The target is the anti-sigma factor antagonist from Salinispora arenicola.

Target sequence: MGKRGDRFYIEVSERGRVVDVRATGEVDIATVGALRSVLWAAPADSVLRLDLTGVRVLSAAGVRALVAAHLRLRAGGGELVLVRPGPTVARVLRATGLHRVVRVVTDAPDPIADRALIAA

Starting nanobody, numbered sequentially along the chain: QVQLQESGGGSVQPGGSLTLSCAASGYTGSFILTGWFRQAPGKENEGVAAIMHRSGRTTYADSVKGRFTISRDNAKDTVYLRMNSLKPEDTAIYYCASLSSDLSRSPVEIYWGQGTQVTVSS

Here is the predicted structure of the unmutated complex.
């Protein structure tokens, strides 16, 4: 079952068809279940923006979860967009070729961070 | 502390119906989304249905489309899964999970229920 790993967590907001998701920590076999569940829960016609700024590790299990989300969203008329991968994650995206099939953006506003400040 | 409690599981014959409930208690903020997931023996956890709380937009697994309906009662803070035309393949432990937007509880967490058994046998 997806459970909170050590310092791994996920934040979500929805605005129209856009679903913003921010993952923080390590995405590996122990934590990927939570991420996969959240990515799946977004309606398939969504533009899902996954903010990777805080992701330190993206394992093979994590890559498979992103591929599955990409395929599901594409089939439903939506899109997976990867936002601000750090250097380690960017290397994984290049090595697996995922950056060639999923849009990667390095310069997008973070509406979840703005919501966090306002809610606090 | 936030707790989710599933109820409504049981045994039915093929073609039967059940409605599962997921009620939250101890909750001090908003949930952003709630989903139902299931795990059958020897299989991986599978998403069944989910609902975005603000918009009401829903997601269903292909295997349950047209048979299952997820809905939400804002007043009771309860999410329902109405399951019609049940098949033996639907036999599983069903879990609800909700993602809170209560940022005063940092980090934001996914809350899981303990599960309720649904058995469909001929």
């Amino acid at each position: 079952m997806g459970k909170r790993g050590d310092r791994f967590y996920i934040e979500v907001s929805e605005r129209g068809r856009v679903v913003d998701v921010r993952a923080t920590g390590e995405v590996d076999i122990a934590t990927v279940g939570a991420l996969r569940s959240v990515l799946w829960a977004a309606p398939a016609d969504s533009v899902l923006r996954l903010d990777l700024t805080g992701v330190r590790v993206l394992s093979a299990a994590g890559v498979r979860a992103l591929v599955a989300a990409h395929l599901r969203l594409r089939a439903g008329g939506g899109e997976l967009v990867l936002v601000r991968p750090g250097p380690t994650v960017a290397r994984v995206l290049r090595a697996t070729g995922l950056h060639r099939v999923v849009r990667v953006v390095t310069d997008a506003p973070d509406p979840i961070a703005d919501r966090a400040l306002i809610a606090a | 502390q936030v707790q989710l409690q599933e109820s409504g599981g049981g045994s039915v014959q093929p073609g039967g119906s059940l409605t599962l409930s997921c009620a939250a208690s101890g909750y001090t903020g908003s949930f952003i989304l709630t989903g139902w997931f299931r795990q059958a023996p020897g299989k991986e956890n599978e998403g069944v249905a989910a609902i975005m709380h603000r918009s009401g937009r829903t997601t269903y697994a292909d295997s349950v489309k047209g048979r299952f309906t997820i809905s939400r009662d804002n007043a009771k803070d309860t999410v329902y899964l109405r399951m019609n035309s049940l098949k033996p393949e639907d036999t599983a432990i069903y879990y609800c999970a909700s993602l809170s937007s209560d940022l005063s509880r940092s980090p934001v967490e996914i809350y899981w229920g303990q599960g309720t058994q649904v058995t469909v046998s001929s």

All structures and binding outcomes described here are computed predictions, not measurements.

## Mutant 1

Grafting Ile32Val + Met52Trp + Val108Pro onto the starting nanobody improves its predicted grip on the target. In CDR2, Met52 lies against target Glu14 and Pro43. The larger Trp52 spans target strand residues Val12, Glu14 and Val19 and helical Ala41, whose backbone it hydrogen-bonds. Val32 in CDR1 retains target Val12, and Pro108 in CDR3 adds target Tyr9 to Glu11 as the pose shifts. Burial of the indole is a plausible, though not isolated, cause. This mutant becomes the parent.

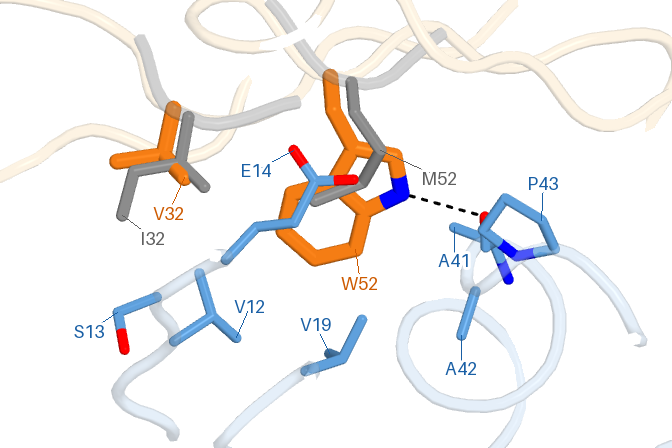
Met52Trp and Ile32Val near target Val12, Glu14, Val19 and Ala41, with old side chains gray, new ones orange and target residues blue. Throughout, dashed lines are the polar contacts of just the one model drawn; the discussion ignores those that don't recur across predictions.

## Mutant 2

With Leu99His + Pro108Val, the binder is predicted to bind more tightly than the parent. In CDR3, His99 keeps the leucine's contact with target Val12 and, in a shifted pose, reaches helical Val38. The restored Val108 only grazes target Gly2, suggesting that proline's contacts with target Tyr9 and Glu11 are dispensable. Both substitutions are carried forward.

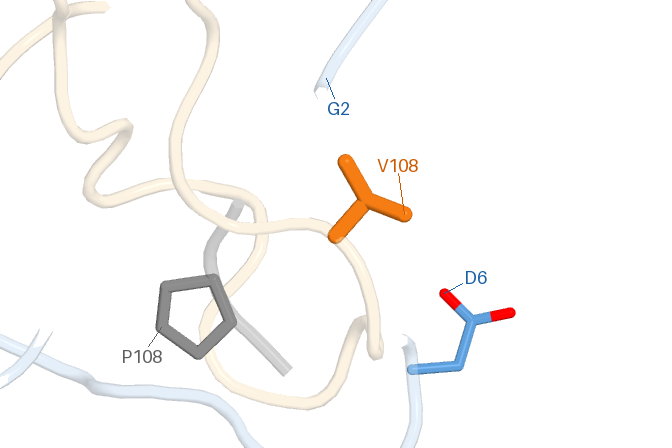
Pro108Val with target Gly2 and Asp6, the old binder superimposed on the new pose.

## Mutant 3

Introducing Leu33Val + Ser55Asp + Thr59Lys greatly decreases predicted affinity, and no reliable pose emerges. In the parent, Leu33 rests on target Ala41, Ser55 hydrogen-bonds to target Glu14, and Thr59 meets target Trp40 and the Ala41 backbone. A shorter side chain at 33 or a long, charged one at 59 may fit the helix poorly, but the effects cannot be separated. The parent stands.

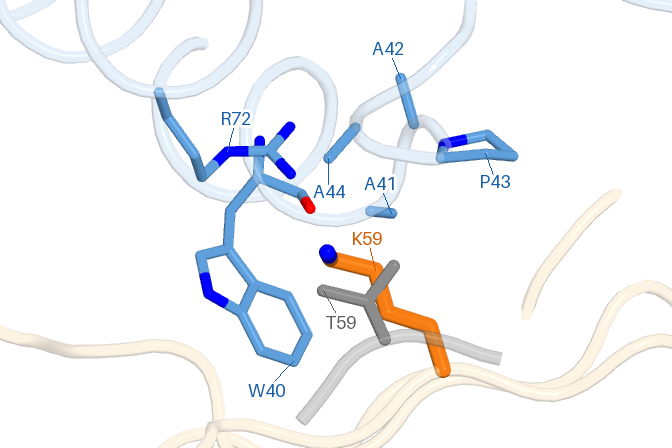
Thr59Lys near target Trp40, Ala41, Pro43 and Arg72.

## Mutant 4

Grafting Leu33Phe + Ser104Gly onto the parent leaves its predicted grip about the same. In CDR1, Phe33 covers target Val38 as well as Ala41, but the pose shifts, and binder His99 loses target Val38 while binder Ala50 loses target Trp40. These changes may offset one another. Gly104 makes only glancing contacts, and neither substitution is kept.

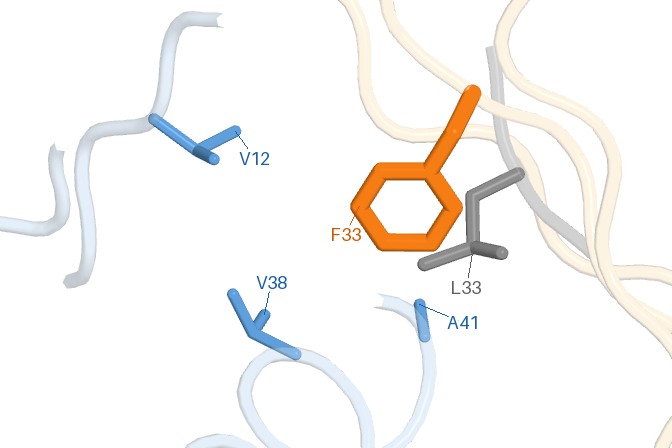
Leu33Phe with target Val12, Val38 and Ala41.

## Mutant 5

With Leu33Phe + Ser106Ile + Glu109Ala, predicted binding resembles that of the parent, which is retained. Phe33 again takes over target Val38 from binder His99. In CDR3, Ile106 merely brushes target Arg4, and Ala109 stays marginal near target Ile10, as the glutamate was. Neither position appears to contribute much.

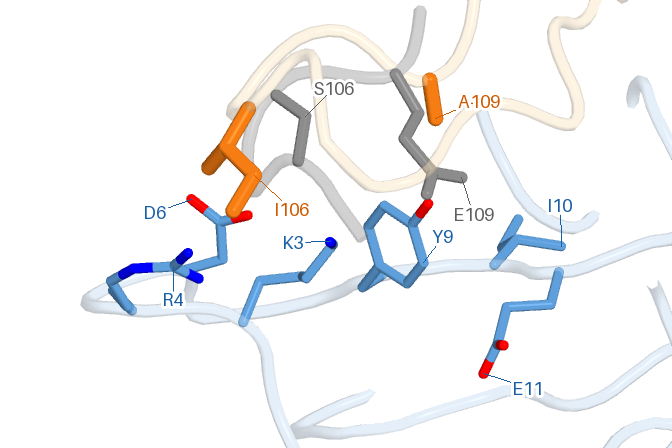
Glu109Ala and Ser106Ile near target Arg4, Tyr9 and Ile10.

## Mutant 6

Introducing Leu33Val + Thr59Asn + Pro107Tyr decreases predicted affinity. Val33 scarcely reaches target Ala41. Asn59 trades threonine's backbone hydrogen bond with target Ala41 for bonds to target Arg72 and the Trp40 backbone, while Tyr107 gains target Tyr9. The new contacts may not compensate for the looser hold on Ala41, and the parent stays.

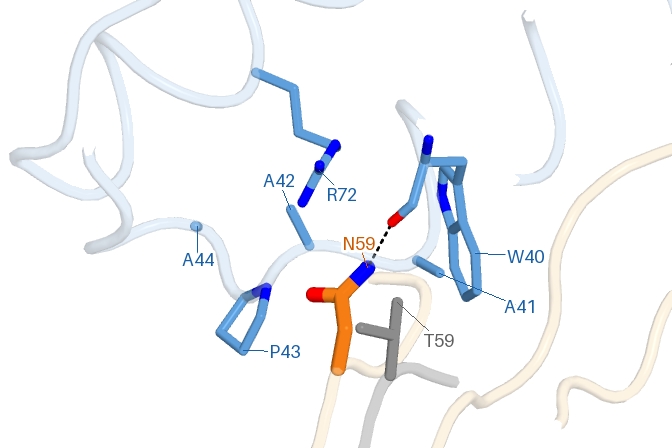
Thr59Asn near target Trp40, Ala41, Pro43 and Arg72.

## Mutant 7

Grafting Ser55Pro + Ser106Thr onto the parent greatly loosens its predicted grip, leaving no dependable pose. Ser106 has no stable target contact, so suspicion falls on Pro55, which cannot hydrogen-bond to target Glu14 as serine does and may distort the CDR2 turn. Both substitutions are discarded.

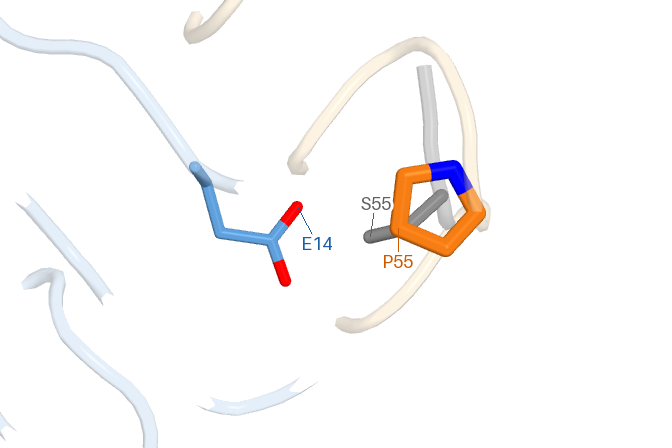
Ser55Pro beside target Glu14.

## Mutant 8

With Leu33Pro + Ser104Asp, the binder is predicted to bind far more loosely, and the parent remains. Pro33 still touches target Ala41, and position 104 stays off the target. In the shifted pose, binder Ala50 loses target Trp40 while other contacts form. These exchanges do not explain so large a loss, although proline may strain CDR1.

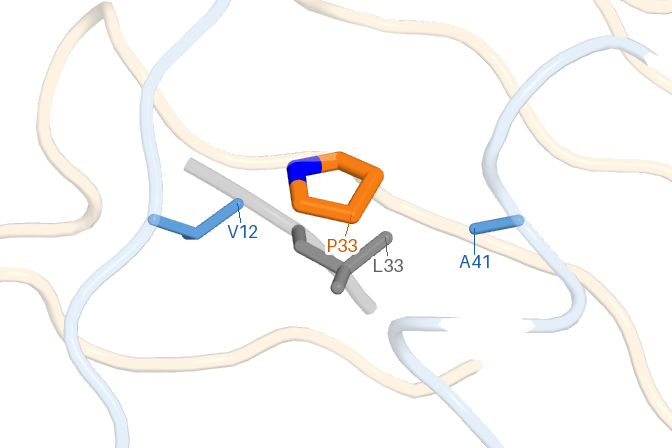
Leu33Pro with target Val12 and Ala41.

## Mutant 9

Introducing Ser104Gly + Glu109Lys leaves predicted affinity essentially unchanged. Lys109 lies along target Tyr9 and Glu11, where the glutamate only skims Tyr9 and Ile10, and Gly104 makes no lasting contact. Tolerance of a charge reversal suggests that charge matters little at 109. The parent is kept.

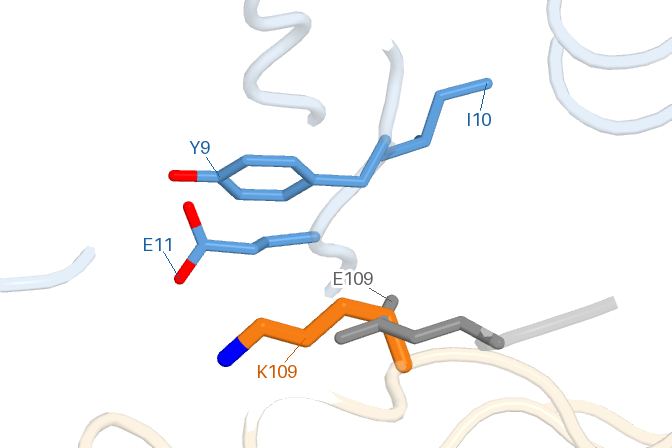
Glu109Lys beside target Tyr9, Ile10 and Glu11.

## Mutant 10

Grafting Leu33Ile + Ser106Arg + Pro107Val onto the parent greatly weakens its predicted grip. Ile33 adds target Val12 to Ala41 in a shifted pose, and positions 106 and 107 remain without stable target contacts. The contacts offer no explanation, though branching near the backbone may suit position 33 poorly. None is retained.

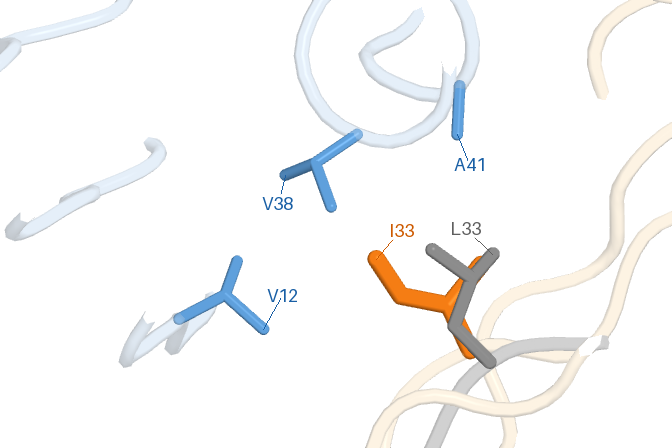
Leu33Ile with target Val12, Val38 and Ala41.

## Mutant 11

With Gly29Ser + Leu33Phe + Ile110Leu, the binder is predicted to bind more tightly. Phe33 again covers target Val38 and Ala41. Leu110 brushes the target helix at Ala34, Ser37 and Val38, whereas Ile110 grazes Gly2; Ser29 makes no stable contact. As the pose shifts, binder Phe37, Trp52 and Leu103 gain target Trp40, Ala42 and Glu11, respectively, while binder Ala50 and His99 each lose a partner. Because Leu33Phe gives no gain in mutants 4 and 5, the benefit probably involves its companions. This mutant becomes the parent.

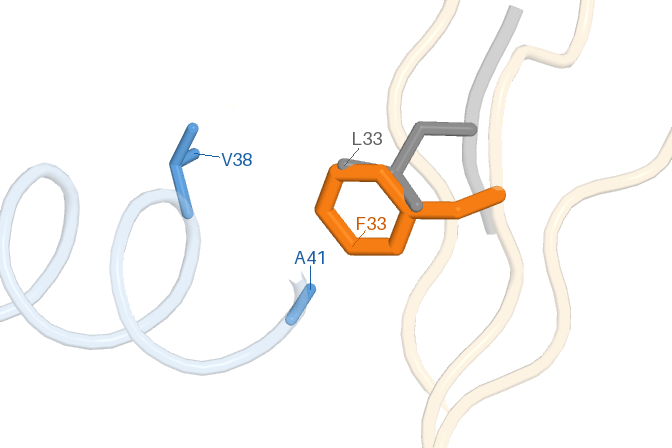
Leu33Phe against target Val38 and Ala41.

## Mutant 12

Introducing Phe33Gln + Thr58Gly + Glu109Arg sharply decreases predicted affinity, with no credible pose. Glutamine puts a polar amide where the ring covers nonpolar target Val38 and Ala41. Thr58 only skims target Pro43, but glycine could loosen CDR2. Glu109 now rests on target Tyr9 and Ile10, though its earlier tolerance of lysine makes arginine a less likely cause. The parent stands.

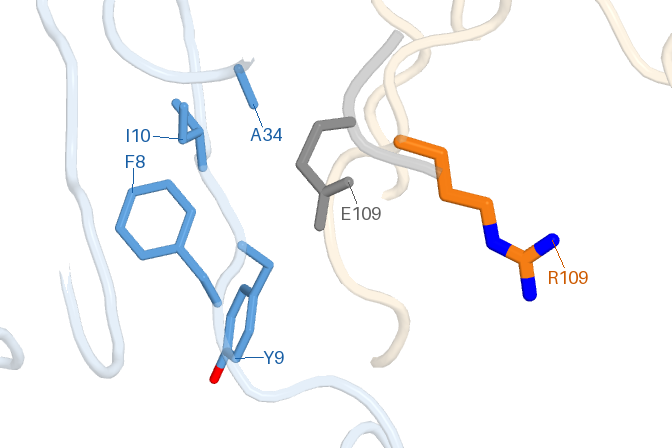
Glu109Arg near target Phe8, Tyr9, Ile10 and Ala34.

## Mutant 13

Grafting Phe33Leu + Trp52Asn + His99Asp onto the parent greatly loosens its predicted grip and yields no trustworthy pose. Leu33 is present in earlier parents, so the other changes are likelier causes. Asn52 is too small to fill the indole's place between target strands and helix, and Asp99 brings charge to where histidine meets nonpolar target Ile10 and Val12. All three are dropped.

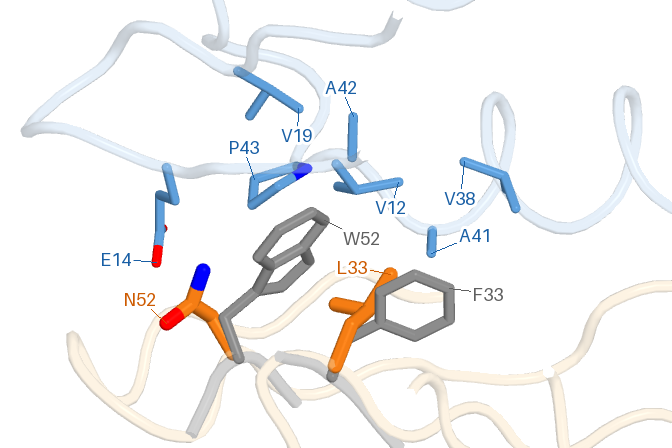
Trp52Asn and Phe33Leu near target Val12, Val19, Val38 and Ala41, the mutant superimposed on the parent's pose.

## Mutant 14

With Val32Ile + Trp52Arg + Ser55Tyr, predicted binding is far weaker, and the parent is retained. Arg52 keeps the backbone hydrogen bond to target Ala41 but abandons Val12 and Val19. It forms a salt bridge with target Glu14, while binder Arg57 loses its own. Tyr55 exchanges the Glu14 hydrogen bond for contact with target Gly16, and Ile32 sits more firmly on target Val12. Ion pairing seems a poor replacement for nonpolar burial here.

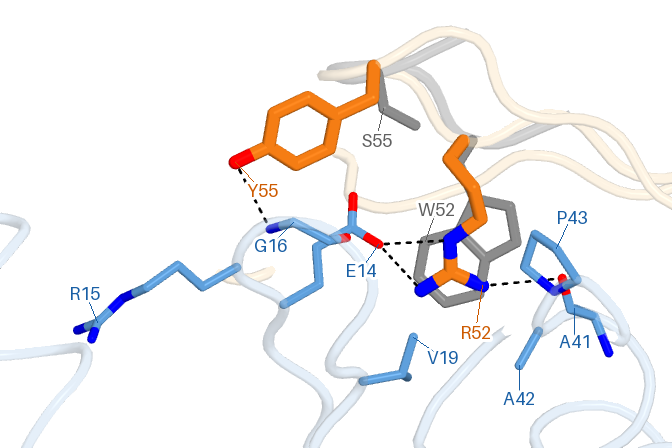
Trp52Arg and Ser55Tyr near target Glu14, Gly16, Val19 and Ala41.

## Mutant 15

Introducing Ser55Glu + Thr58Val + Pro107Leu leaves predicted affinity about unchanged. Glu55 approaches the like charge of target Glu14 but hydrogen-bonds to the target Gly16 backbone. Binder His99 and Ser101 gain bonds to the target strand backbone, possibly offsetting any repulsion. Val58 stays marginal and Leu107 stays off the target. Serine's bond to Glu14 thus appears replaceable, but the parent is kept.

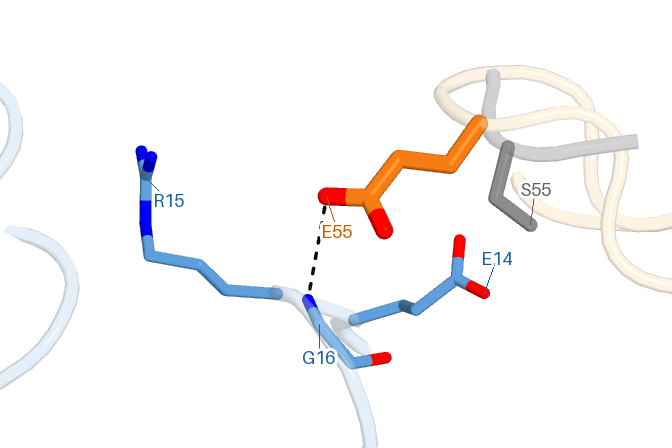
Ser55Glu beside target Glu14, Arg15 and Gly16.

## Mutant 16

Grafting Thr59Trp + Ser101Phe + Leu103His onto the parent greatly loosens its predicted grip. Trp59 contacts target Trp40 and Pro43 but forfeits threonine's hydrogen bonds to the target Ala41 and Ala42 backbone. Phe101 reaches target Glu11, which His103, unlike leucine, does not hold. The lost bonds and added bulk may explain the decline, alongside a shifted pose. The parent stands.

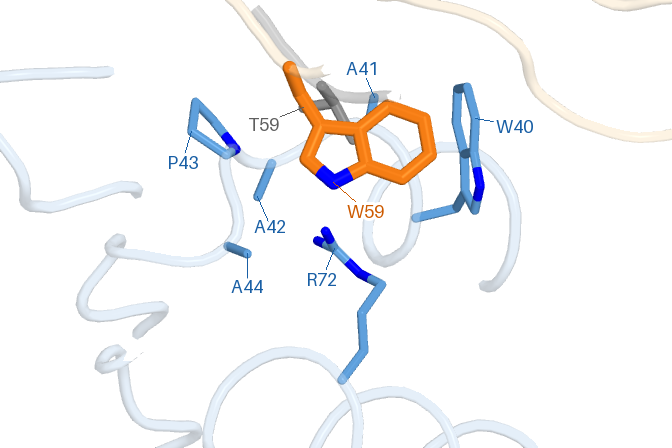
Thr59Trp near target Trp40, Ala41, Ala42 and Pro43.

## Final design and target preferences

The best design is mutant 11, predicted to bind far better than the starting nanobody. It carries Gly29Ser + Ile32Val + Leu33Phe + Met52Trp + Leu99His + Ile110Leu.

Final sequence: QVQLQESGGGSVQPGGSLTLSCAASGYTSSFVFTGWFRQAPGKENEGVAAIWHRSGRTTYADSVKGRFTISRDNAKDTVYLRMNSLKPEDTAIYYCASHSSDLSRSPVELYWGQGTQVTVSS

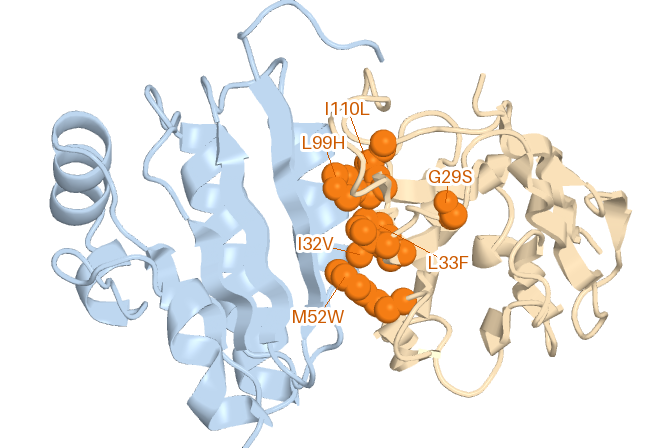
The final complex, with the target pale blue, the binder pale orange and side chains that differ from the start as orange spheres.

The predictions favor covering the nonpolar surface between the target's strands and helix. Binder position 52 is best served by tryptophan, which spans target Val12, Val19 and Ala41. Position 33 suits phenylalanine or leucine over target Ala41, and position 99 suits histidine against target Ile10 and Val12. Framework Phe37 supports this core at target Ser37 and Trp40.

At the polar rim, the predictions favor the small Thr59, which bonds to the target backbone. Binder Arg57, never substituted, pairs with target Glu14 and Asp45. Position 55 accepts serine or glutamate, while 104 and 109 appear permissive.

The predictions disfavor small polar or charged residues at 52, aspartate at 99, proline at 33 or 55, valine, isoleucine or glutamine at 33, and replacement of Thr59. Each of these occurs alongside other substitutions, so the individual preferences remain inferences.